Nanobody variants against giant-lens

The target is protein giant-lens from Chelicerata, and the sequence used may be a single domain of it.

Target sequence: MHVVQRCSWWMTIVWLVAALSTVRTAMVSRFPLNFRHNHKMAFRIFYQIGNSESDLPECSEMSVCNRVDTYSTPWIERQCRCPGKKVCSMSVDPRDGYTVVDKSRQLKLCEPVSQLPTCRYFRDVAWTYATYPDNTTKQTMHCVCPKNSVAYIFKHEIYNTPDGVAVLYFLACSPQSKMRCQRKEPCRLFTVKKRPDVEEVSTNTLCQCPRGHYCPEHHSQPSVISSPSSFTEEQIRTYSGYCTSELSS

Starting nanobody: QVQLVESGGGLAKPGGSLRLSCVATGTISSRNIMGWYRQAPGKDRELVAEINGGGSTNYADSVKGRFTISRDDAKNAVYLQMSDLKSEDTAVYYCNIARPPRGGLFAGPEEYWGQGTRVTVSS

Predicted complex (target, then binder):
């Protein structure tokens, strides 16, 4: 009797704690839900330097003028001003003709993307990404990866400057799988590295969900399962997203 | 780390005024965006107003013309002057600070939240 009551009570308590933990984690770790419902006012505009357009440098040739991320609540980071009265797109829609898509991140250019050549897999540098001691960045596009590609870092160079260390990353293109997801296979992996003041998230799409299903876009969604990290030394967590029915309740 | 303390909430009559204050401790810069959000019972949290270090503001449509956001970087403070209060303004009001994305290829903005201050507008 006491044992049955304890087992039932423990099962209820575990369920309540899991539900409370899930609710608290979702409420704390997720952006407010009204951000997703209020796109007109939902995206934030940051400047890589200063607080206004006049504080930004002029864009170099084929430099990224805006970084847009739609992983959670959309945000735009203004990088530079386009020369010659051209306006950098402020759209969160990647189909504006000025966007190179890299996972959840959109890279806006001052000129139409059609002016860039197509990269060869593995051989060409698709873009470079520089970080500077003053916390500014510069991303320069050289070519556009082929359809169904993924960009990856194949080398980096470290430069000592009078003001500190600068790092230049070089990215190349690789084919992405076009396979339909098999049953019980993840469609997307999320790699989350926690830093004291920021979460860094990398996503990799592994396969395409069948019709009527979608692949989760955020690691906190209910259909995403946390996996043990194989390299816990860097406080990196991995998450596996699985195809989810669009009719799910 | 950044800690936020809100004050100035309370009870008001319709048509009345309140002034919310939020003071931040820790590392704050003029490049942070400061703002106010609110959550009524049974509703999602929503943006009320935000202001960047250059003074650019953004307001929810429901509060335009009635609420004014301001900041004082010397005091690490953001304020919400609420005028012409309505019963629909009843909510817990939260202070928010967002830092710009930093450095890495995967970095995003970093947000900090206060504990909230309750505002009740009733006749």
């Amino acid at each position: 009797m006491h044992v049955v009551q304890r087992c039932s009570w423990w099962m209820t308590i575990v369920w309540l704690v899991a539900a409370l933990s899930t609710v608290r984690t979702a409420m704390v770790s997720r952006f407010p839900l009204n951000f997703r419902h209020n796109h007109k006012m939902a995206f934030r505009i940051f400047y890589q330097i200063g607080n206004s357009e006049s504080d930004l440098p002029e864009c170099s040739e084929m430099s990224v003028c805006n970084r847009v991320d739609t992983y959670s609540t959309p945000w735009i980071e203004r990088q530079c001003r386009c020369p010659g009265k051209k306006v950098c797109s402020m759209s969160v829609d990647p189909r504006d003709g000025y966007t190179v898509v890299d996972k959840s991140r959109q890279l806006k250019l001052c000129e139409p993307v059609s002016q860039l050549p197509t990269c060869r897999y593995f051989r060409d540098v698709a873009w470079t990404y520089a970080t500077y001691p003053d916390n500014t960045t510069k991303q320069t596009m050289h070519c556009v990866c082929p359809k169904n590609s993924v960009a990856y870092i194949f080398k980096h160079e470290i430069y000592n400057t009078p003001d500190g260390v600068a790092v230049l990353y070089f990215l190349a293109c690789s084919p992405q799988s076009k396979m339909r997801c098999q049953r019980k296979e993840p469609c997307r992996l999320f790699t989350v590295k926690k830093r004291p003041d920021v979460e860094e998230v990398s996503t990799n799409t592994l396969c395409q969900c069948p019709r009527g299903h979608y692949c989760p876009e955020h690691h906190s969604q209910p259909s995403v399962i946390s996996s043990p990290s194989s390299f816990t030394e860097e406080q990196i967590r991995t998450y596996s997203g699985y195809c989810t029915s669009e009719l799910s309740s | 780390q950044v800690q936020l303390v809100e004050s100035g909430g309370g009870l008001a009559k319709p048509g009345g005024s309140l002034r919310l204050s939020c003071v931040a401790t820790g590392t704050i810069s003029s490049r942070n965006i400061m703002g106010w959000y609110r959550q009524a019972p049974g509703k999602d949290r929503e943006l009320v107003a935000e202001i960047n270090g250059g003074g650019s503001t953004n307001y929810a449509d429901s509060v335009k013309g009635r609420f004014t956001i301001s900041r004082d970087d010397a005091k690490n403070a953001v304020y919400l002057q609420m005028s012409d209060l309505k019963s629909e303004d009843t909510a817990v009001y939260y202070c928010n600070i967002a830092r710009p994305p930093r450095g890495g290829l995967f970095a995003g903005p970093e947000e900090y939240w206060g504990q909230g201050t309750r505002v009740t507008v009733s006749s």

The site is built largely from strands. It offers aromatic and aliphatic side chains (F46, W75, Y129, I153) among charged ones (R44, E77, R105), with N51 on a neighbouring loop. Numbering runs sequentially along each chain and follows no antibody scheme.

All structures and binding effects here come from computation, and none has been measured. Each variant is made from the baseline, the best design up to that point. Changes always name binder residues.

1. A98R+F106D+E110Y alters CDR3, where A98 rests against target F46, F106 grazes target R105, and E110 has no lasting partner. The variant scores far below the baseline and yields no reliable pose. Arginine may be too bulky for the space beside F46, though any of the changes could be responsible.

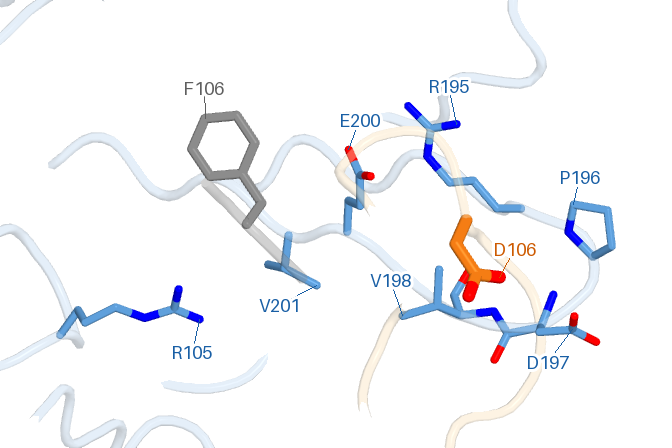
F106D overlaid on the baseline pose near target R105 and E200, with the old side chain gray, the new one orange and target residues blue. Only one of the repeated predictions is pictured each time, with dashes for its possible hydrogen bonds; some don't hold up in repeat predictions, and the text doesn't count them.

2. R99K+G104K+E110Q changes lightly engaged CDR3 positions: R99 brushes target F46, G104 brushes target R67 and Y129, and E110 is free. Predicted affinity is much lower, and the binder cannot be placed with confidence. The lost contacts seem too slight to explain this; perhaps the loop needs glycine's flexibility at 104.

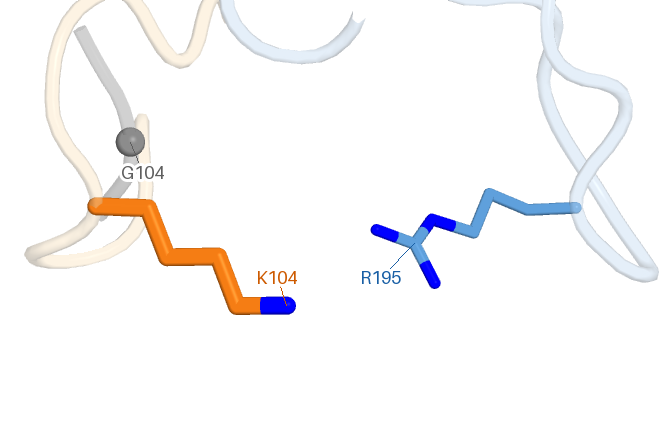
G104K, shown with target R195.

3. R31V+G103T+F106H spans CDR1 and CDR3. R31 hydrogen bonds to the backbone of target Y47 and Q48, the G103 backbone bonds to target Y129, and F106 skims target R105. This scores well below the baseline, with no dependable pose. Valine cannot reproduce arginine's side-chain hydrogen bonds, which is one plausible cost.

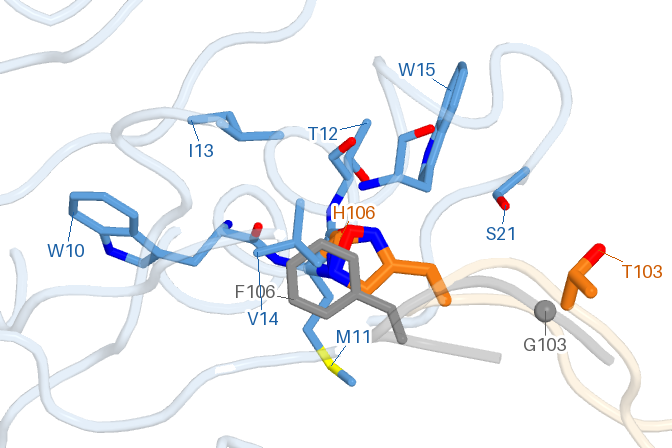
F106H and G103T, with target residues including W10, M11 and W15.

4. In Y59W+L105E+Y112T, the most engaged residue is L105, which lies against target Y129 and I153 and bonds through its backbone to target R105. Y59 in CDR2 only grazes target M41, and Y112 has no regular contact. Predicted affinity falls sharply, and no convincing pose emerges. A carboxylate would probably be a poor fit for the hydrophobic surface that leucine covers.

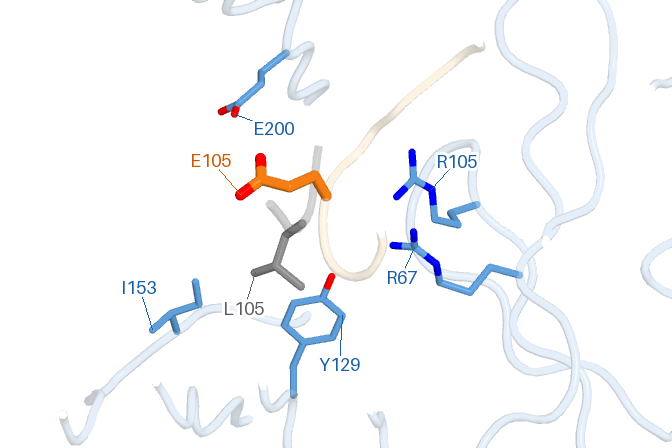
L105E overlaid on the baseline pose, near target R67, R105, Y129 and I153.

5. L105T+F106L+Y112F replaces the same leucine on target Y129 and I153, along with F106 at the edge of target R105 and the unengaged Y112. The result is far below the baseline, without a trustworthy pose. Threonine adds polarity and leucine removes a ring, so the loop tip may offer too little nonpolar surface.

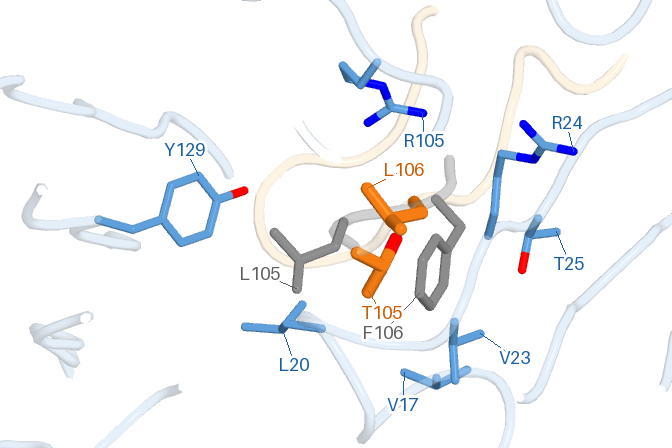
F106L and L105T, with target residues including L20, R24, R105 and Y129.

6. Y59P+L105I+E110D exchanges the leucine on target Y129 and I153 for its isomer, and alters Y59, just touching target M41, and the free E110. Predicted affinity is lower. In a shifted pose, I105 keeps leucine's contacts and adds a backbone hydrogen bond to target E233, while P59 and D110 hold no steady contact. These contacts do not explain the loss, though proline might distort the backbone at 59.

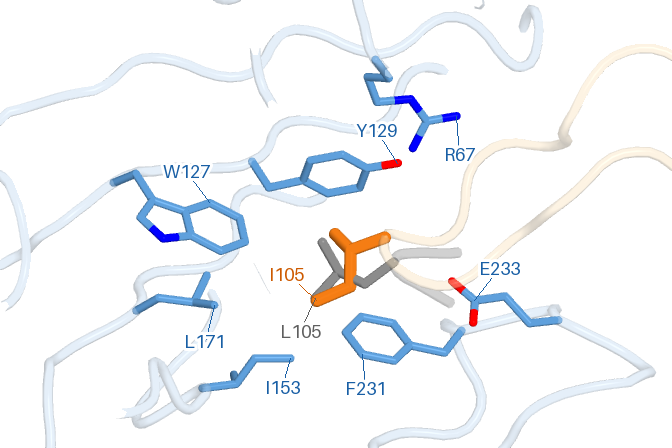
L105I among target residues including Y129, I153, L171 and E233.

7. R31T+G103T+P109L replaces R31, bonded to the backbone of target Y47 and Q48; G103, whose backbone bonds to target Y129; and P109, seated on target F46 and W75. The variant scores far below the baseline and has no credible pose. Threonine lacks arginine's reach and leucine lacks proline's rigidity, and either could matter.

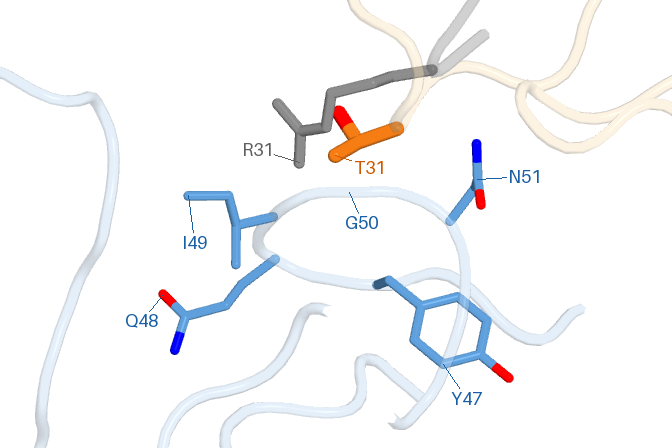
R31T beside target Y47, Q48, I49, G50 and N51.

8. S30H+R102T+G103R changes S30 and G103, whose backbones bond to target N51 and Y129 respectively, and R102, which brushes target N135. The variant scores level with the baseline and is not carried forward. The pose moves, but both backbone bonds survive. H30 adds a hydrogen bond to N51, T102 grazes target R67, and R103 bonds to the backbone of target Y132 while lying against N135 and T137. Position 103 can thus take a large side chain in this setting, yet the added contacts bring no net predicted gain.

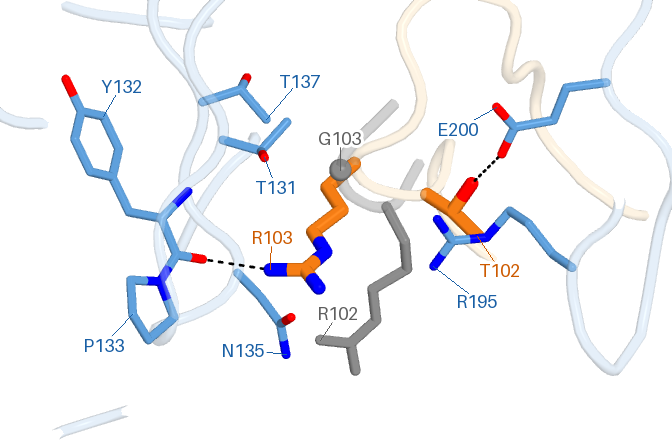
G103R and R102T, with target residues including Y132, N135 and T137.

9. G54S+A107G+G108R involves G54 in CDR2, which skims target N51; A107, whose backbone bonds to target R105; and G108, which skims target W75. It scores above the baseline and takes its place, so all three changes carry forward. In the adjusted pose, S54 and G107 behave much like their predecessors. R108 forms a salt bridge with target D69 and a hydrogen bond to target S72, although it sits near the positive target R105. The salt bridge is the likeliest source of the gain, and glycine at 107 may restore flexibility lost at 108.

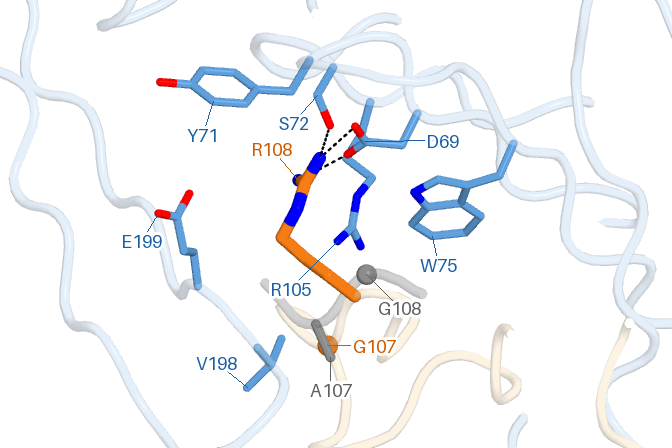
G108R and A107G, with target residues including D69, S72, W75 and R105.

10. I33Y+P101Y+Y112R replaces I33 in CDR1, which leans on target F46; P101, nestled against target F46, W75 and E77; and Y112, which has no steady partner. Predicted affinity is far lower than the new baseline's, and no pose is reliable. Tyrosines at both 33 and 101 may overcrowd the space around F46.

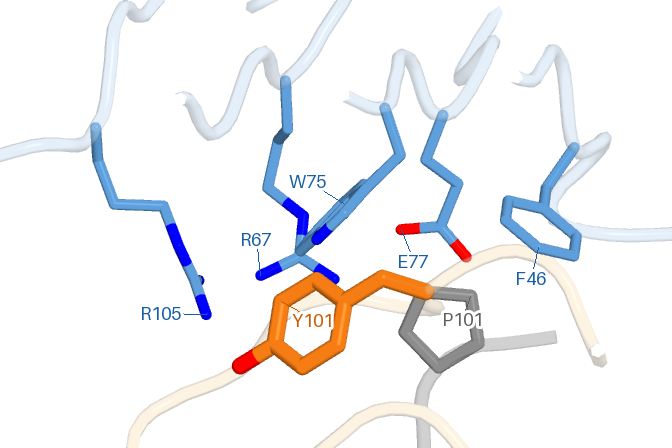
P101Y overlaid on the baseline pose, near target F46, W75 and E77.

11. P101M+R108H+E110H changes the proline on target F46, W75 and E77, the arginine paired with target D69 and S72, and the unpartnered E110. The variant lands far below the baseline, its pose unresolved. Histidine is short and mostly neutral, so it probably cannot keep the salt bridge, and methionine may loosen the loop.

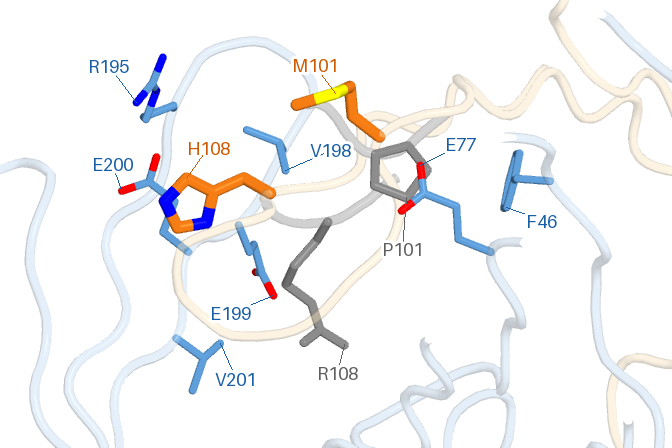
R108H and P101M overlaid on the baseline pose, with target residues including F46, E77 and E199.

12. P100V+P101I+R108M replaces both prolines that lie on target F46, of which P101 also meets W75 and E77, and the arginine bridging to target D69. Predicted affinity drops steeply, leaving no dependable pose. Valine and isoleucine keep the nonpolar character, so the loss may reflect loop shape, the missing charge at 108, or both.

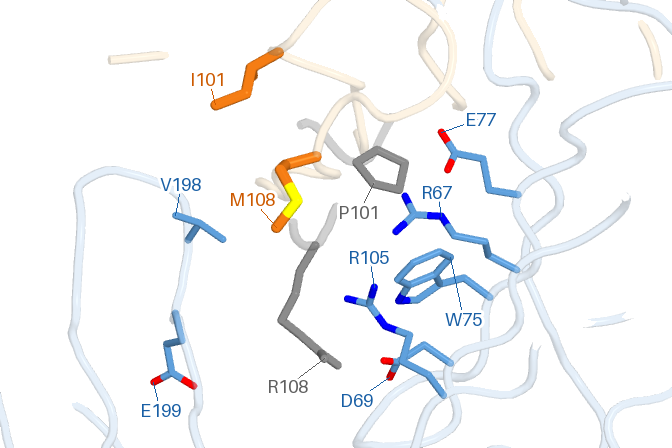
R108M and P101I overlaid on the baseline pose, with target residues including D69, W75 and E77.

13. L105V+F106W+Y112K alters L105, now against target Y129, I153 and L171 and backbone-bonded to target R105; F106, which brushes target R105 and I153; and the free Y112. Predicted affinity is higher, and this variant becomes the baseline. The pose shifts, with V105 keeping leucine's contacts and adding a backbone bond to target R67. W106 settles on target I153 and L171, hydrogen bonds to target D102 and pairs backbone to backbone with target V201. K112 remains unengaged, while binder R31, Y37 and E50 gain contacts with target I49, T73 and I45 respectively. Tryptophan's broad ring and NH donor plausibly suit this partly polar patch, though its effect is not separated from valine's.

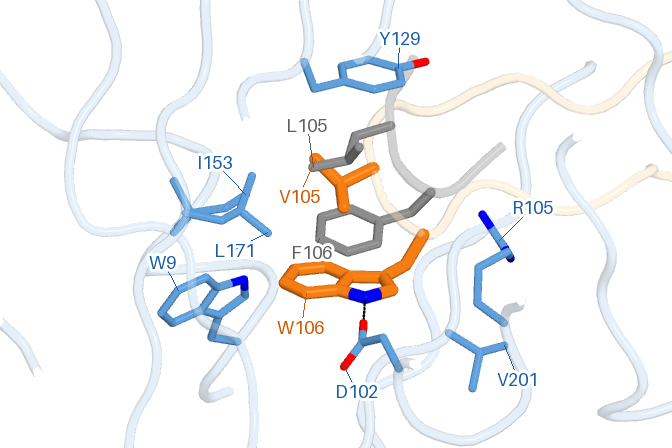
L105V and F106W, with target residues including D102, Y129, I153, L171 and V201.

14. S30T+I33V+G103L changes S30, backbone-bonded to target N51; I33, on target F46; and G103, which now only grazes target V198 and E200. It scores far below the baseline and gives no secure pose. Valine may cover F46 less well, or leucine may not fit the repositioned loop. Size alone is a doubtful explanation, since arginine was tolerated at 103 on the starting design.

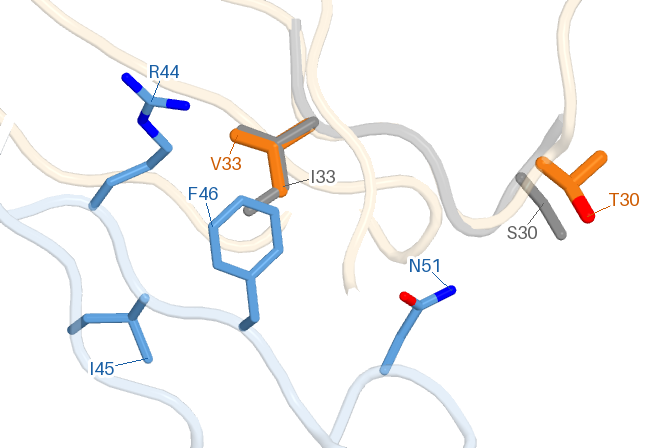
I33V and S30T overlaid on the baseline pose, near target R44, I45, F46 and N51.

15. E50Y+Y59M+P100M replaces E50 in CDR2, which lies against target R44 and bonds to the backbone of target I45; Y59, which skims target A42; and P100, on target F46. Predicted affinity is much lower. Y50 keeps glutamate's contacts and also rests on I45, M100 spreads over target F46, W75 and E77, and M59 makes no lasting contact. However, the pose shifts: binder S30 loses its bond to target N51, and R31 loses its bond to Q48 and its packing on I49. The bulkier residues may displace CDR1, and tyrosine also removes a negative charge beside target R44.

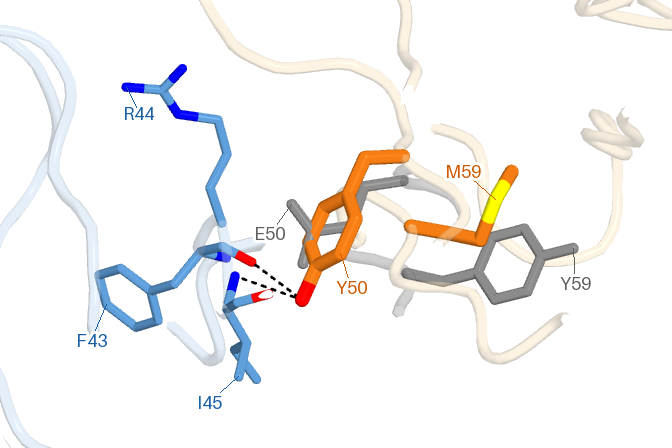
E50Y and Y59M, with target F43, R44 and I45.

The best design overall is variant 13, carrying G54S+L105V+F106W+A107G+G108R+Y112K. It scores far above the start, and its predicted interface is of moderate confidence.

Final nanobody: QVQLVESGGGLAKPGGSLRLSCVATGTISSRNIMGWYRQAPGKDRELVAEINGSGSTNYADSVKGRFTISRDDAKNAVYLQMSDLKSEDTAVYYCNIARPPRGGVWGRPEEKWGQGTRVTVSS

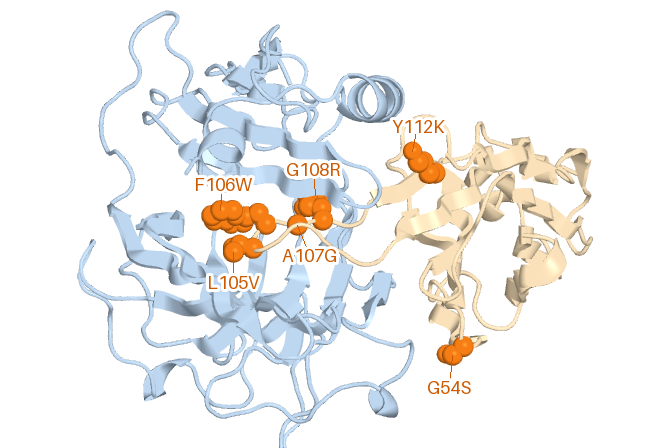
The final complex, with the target pale blue, the binder pale orange and side chains that differ from the start as orange spheres.

The predictions favor a binder that surrounds target F46 with compact nonpolar residues: I33, A98, P100, P101 and P109, the last two also covering target W75. Polar contacts flank this core. Binder Y37, E50 and E111 meet target R44, R31 bonds to the target backbone at Y47, Q48 and G50, and S30 and N52 hold target N51.

The gains appear to come from the CDR3 tip. There the predictions favor valine at 105 on target Y129, I153 and L171, tryptophan at 106 reaching target D102, glycine at 107, and a long, positive arginine at 108 for target D69. S54 and K112 accompany the gains with little or no contact of their own.

The predictions argue against polar residues at 105, smaller residues at 106, shortening R31, removing the charge at 108, and disturbing the residues around F46, especially the prolines. Every variant changes several positions at once, so these preferences are inferences from combinations. Extra local contacts are also a poor guide when they come with a pose that gives up the CDR1 hydrogen bonds.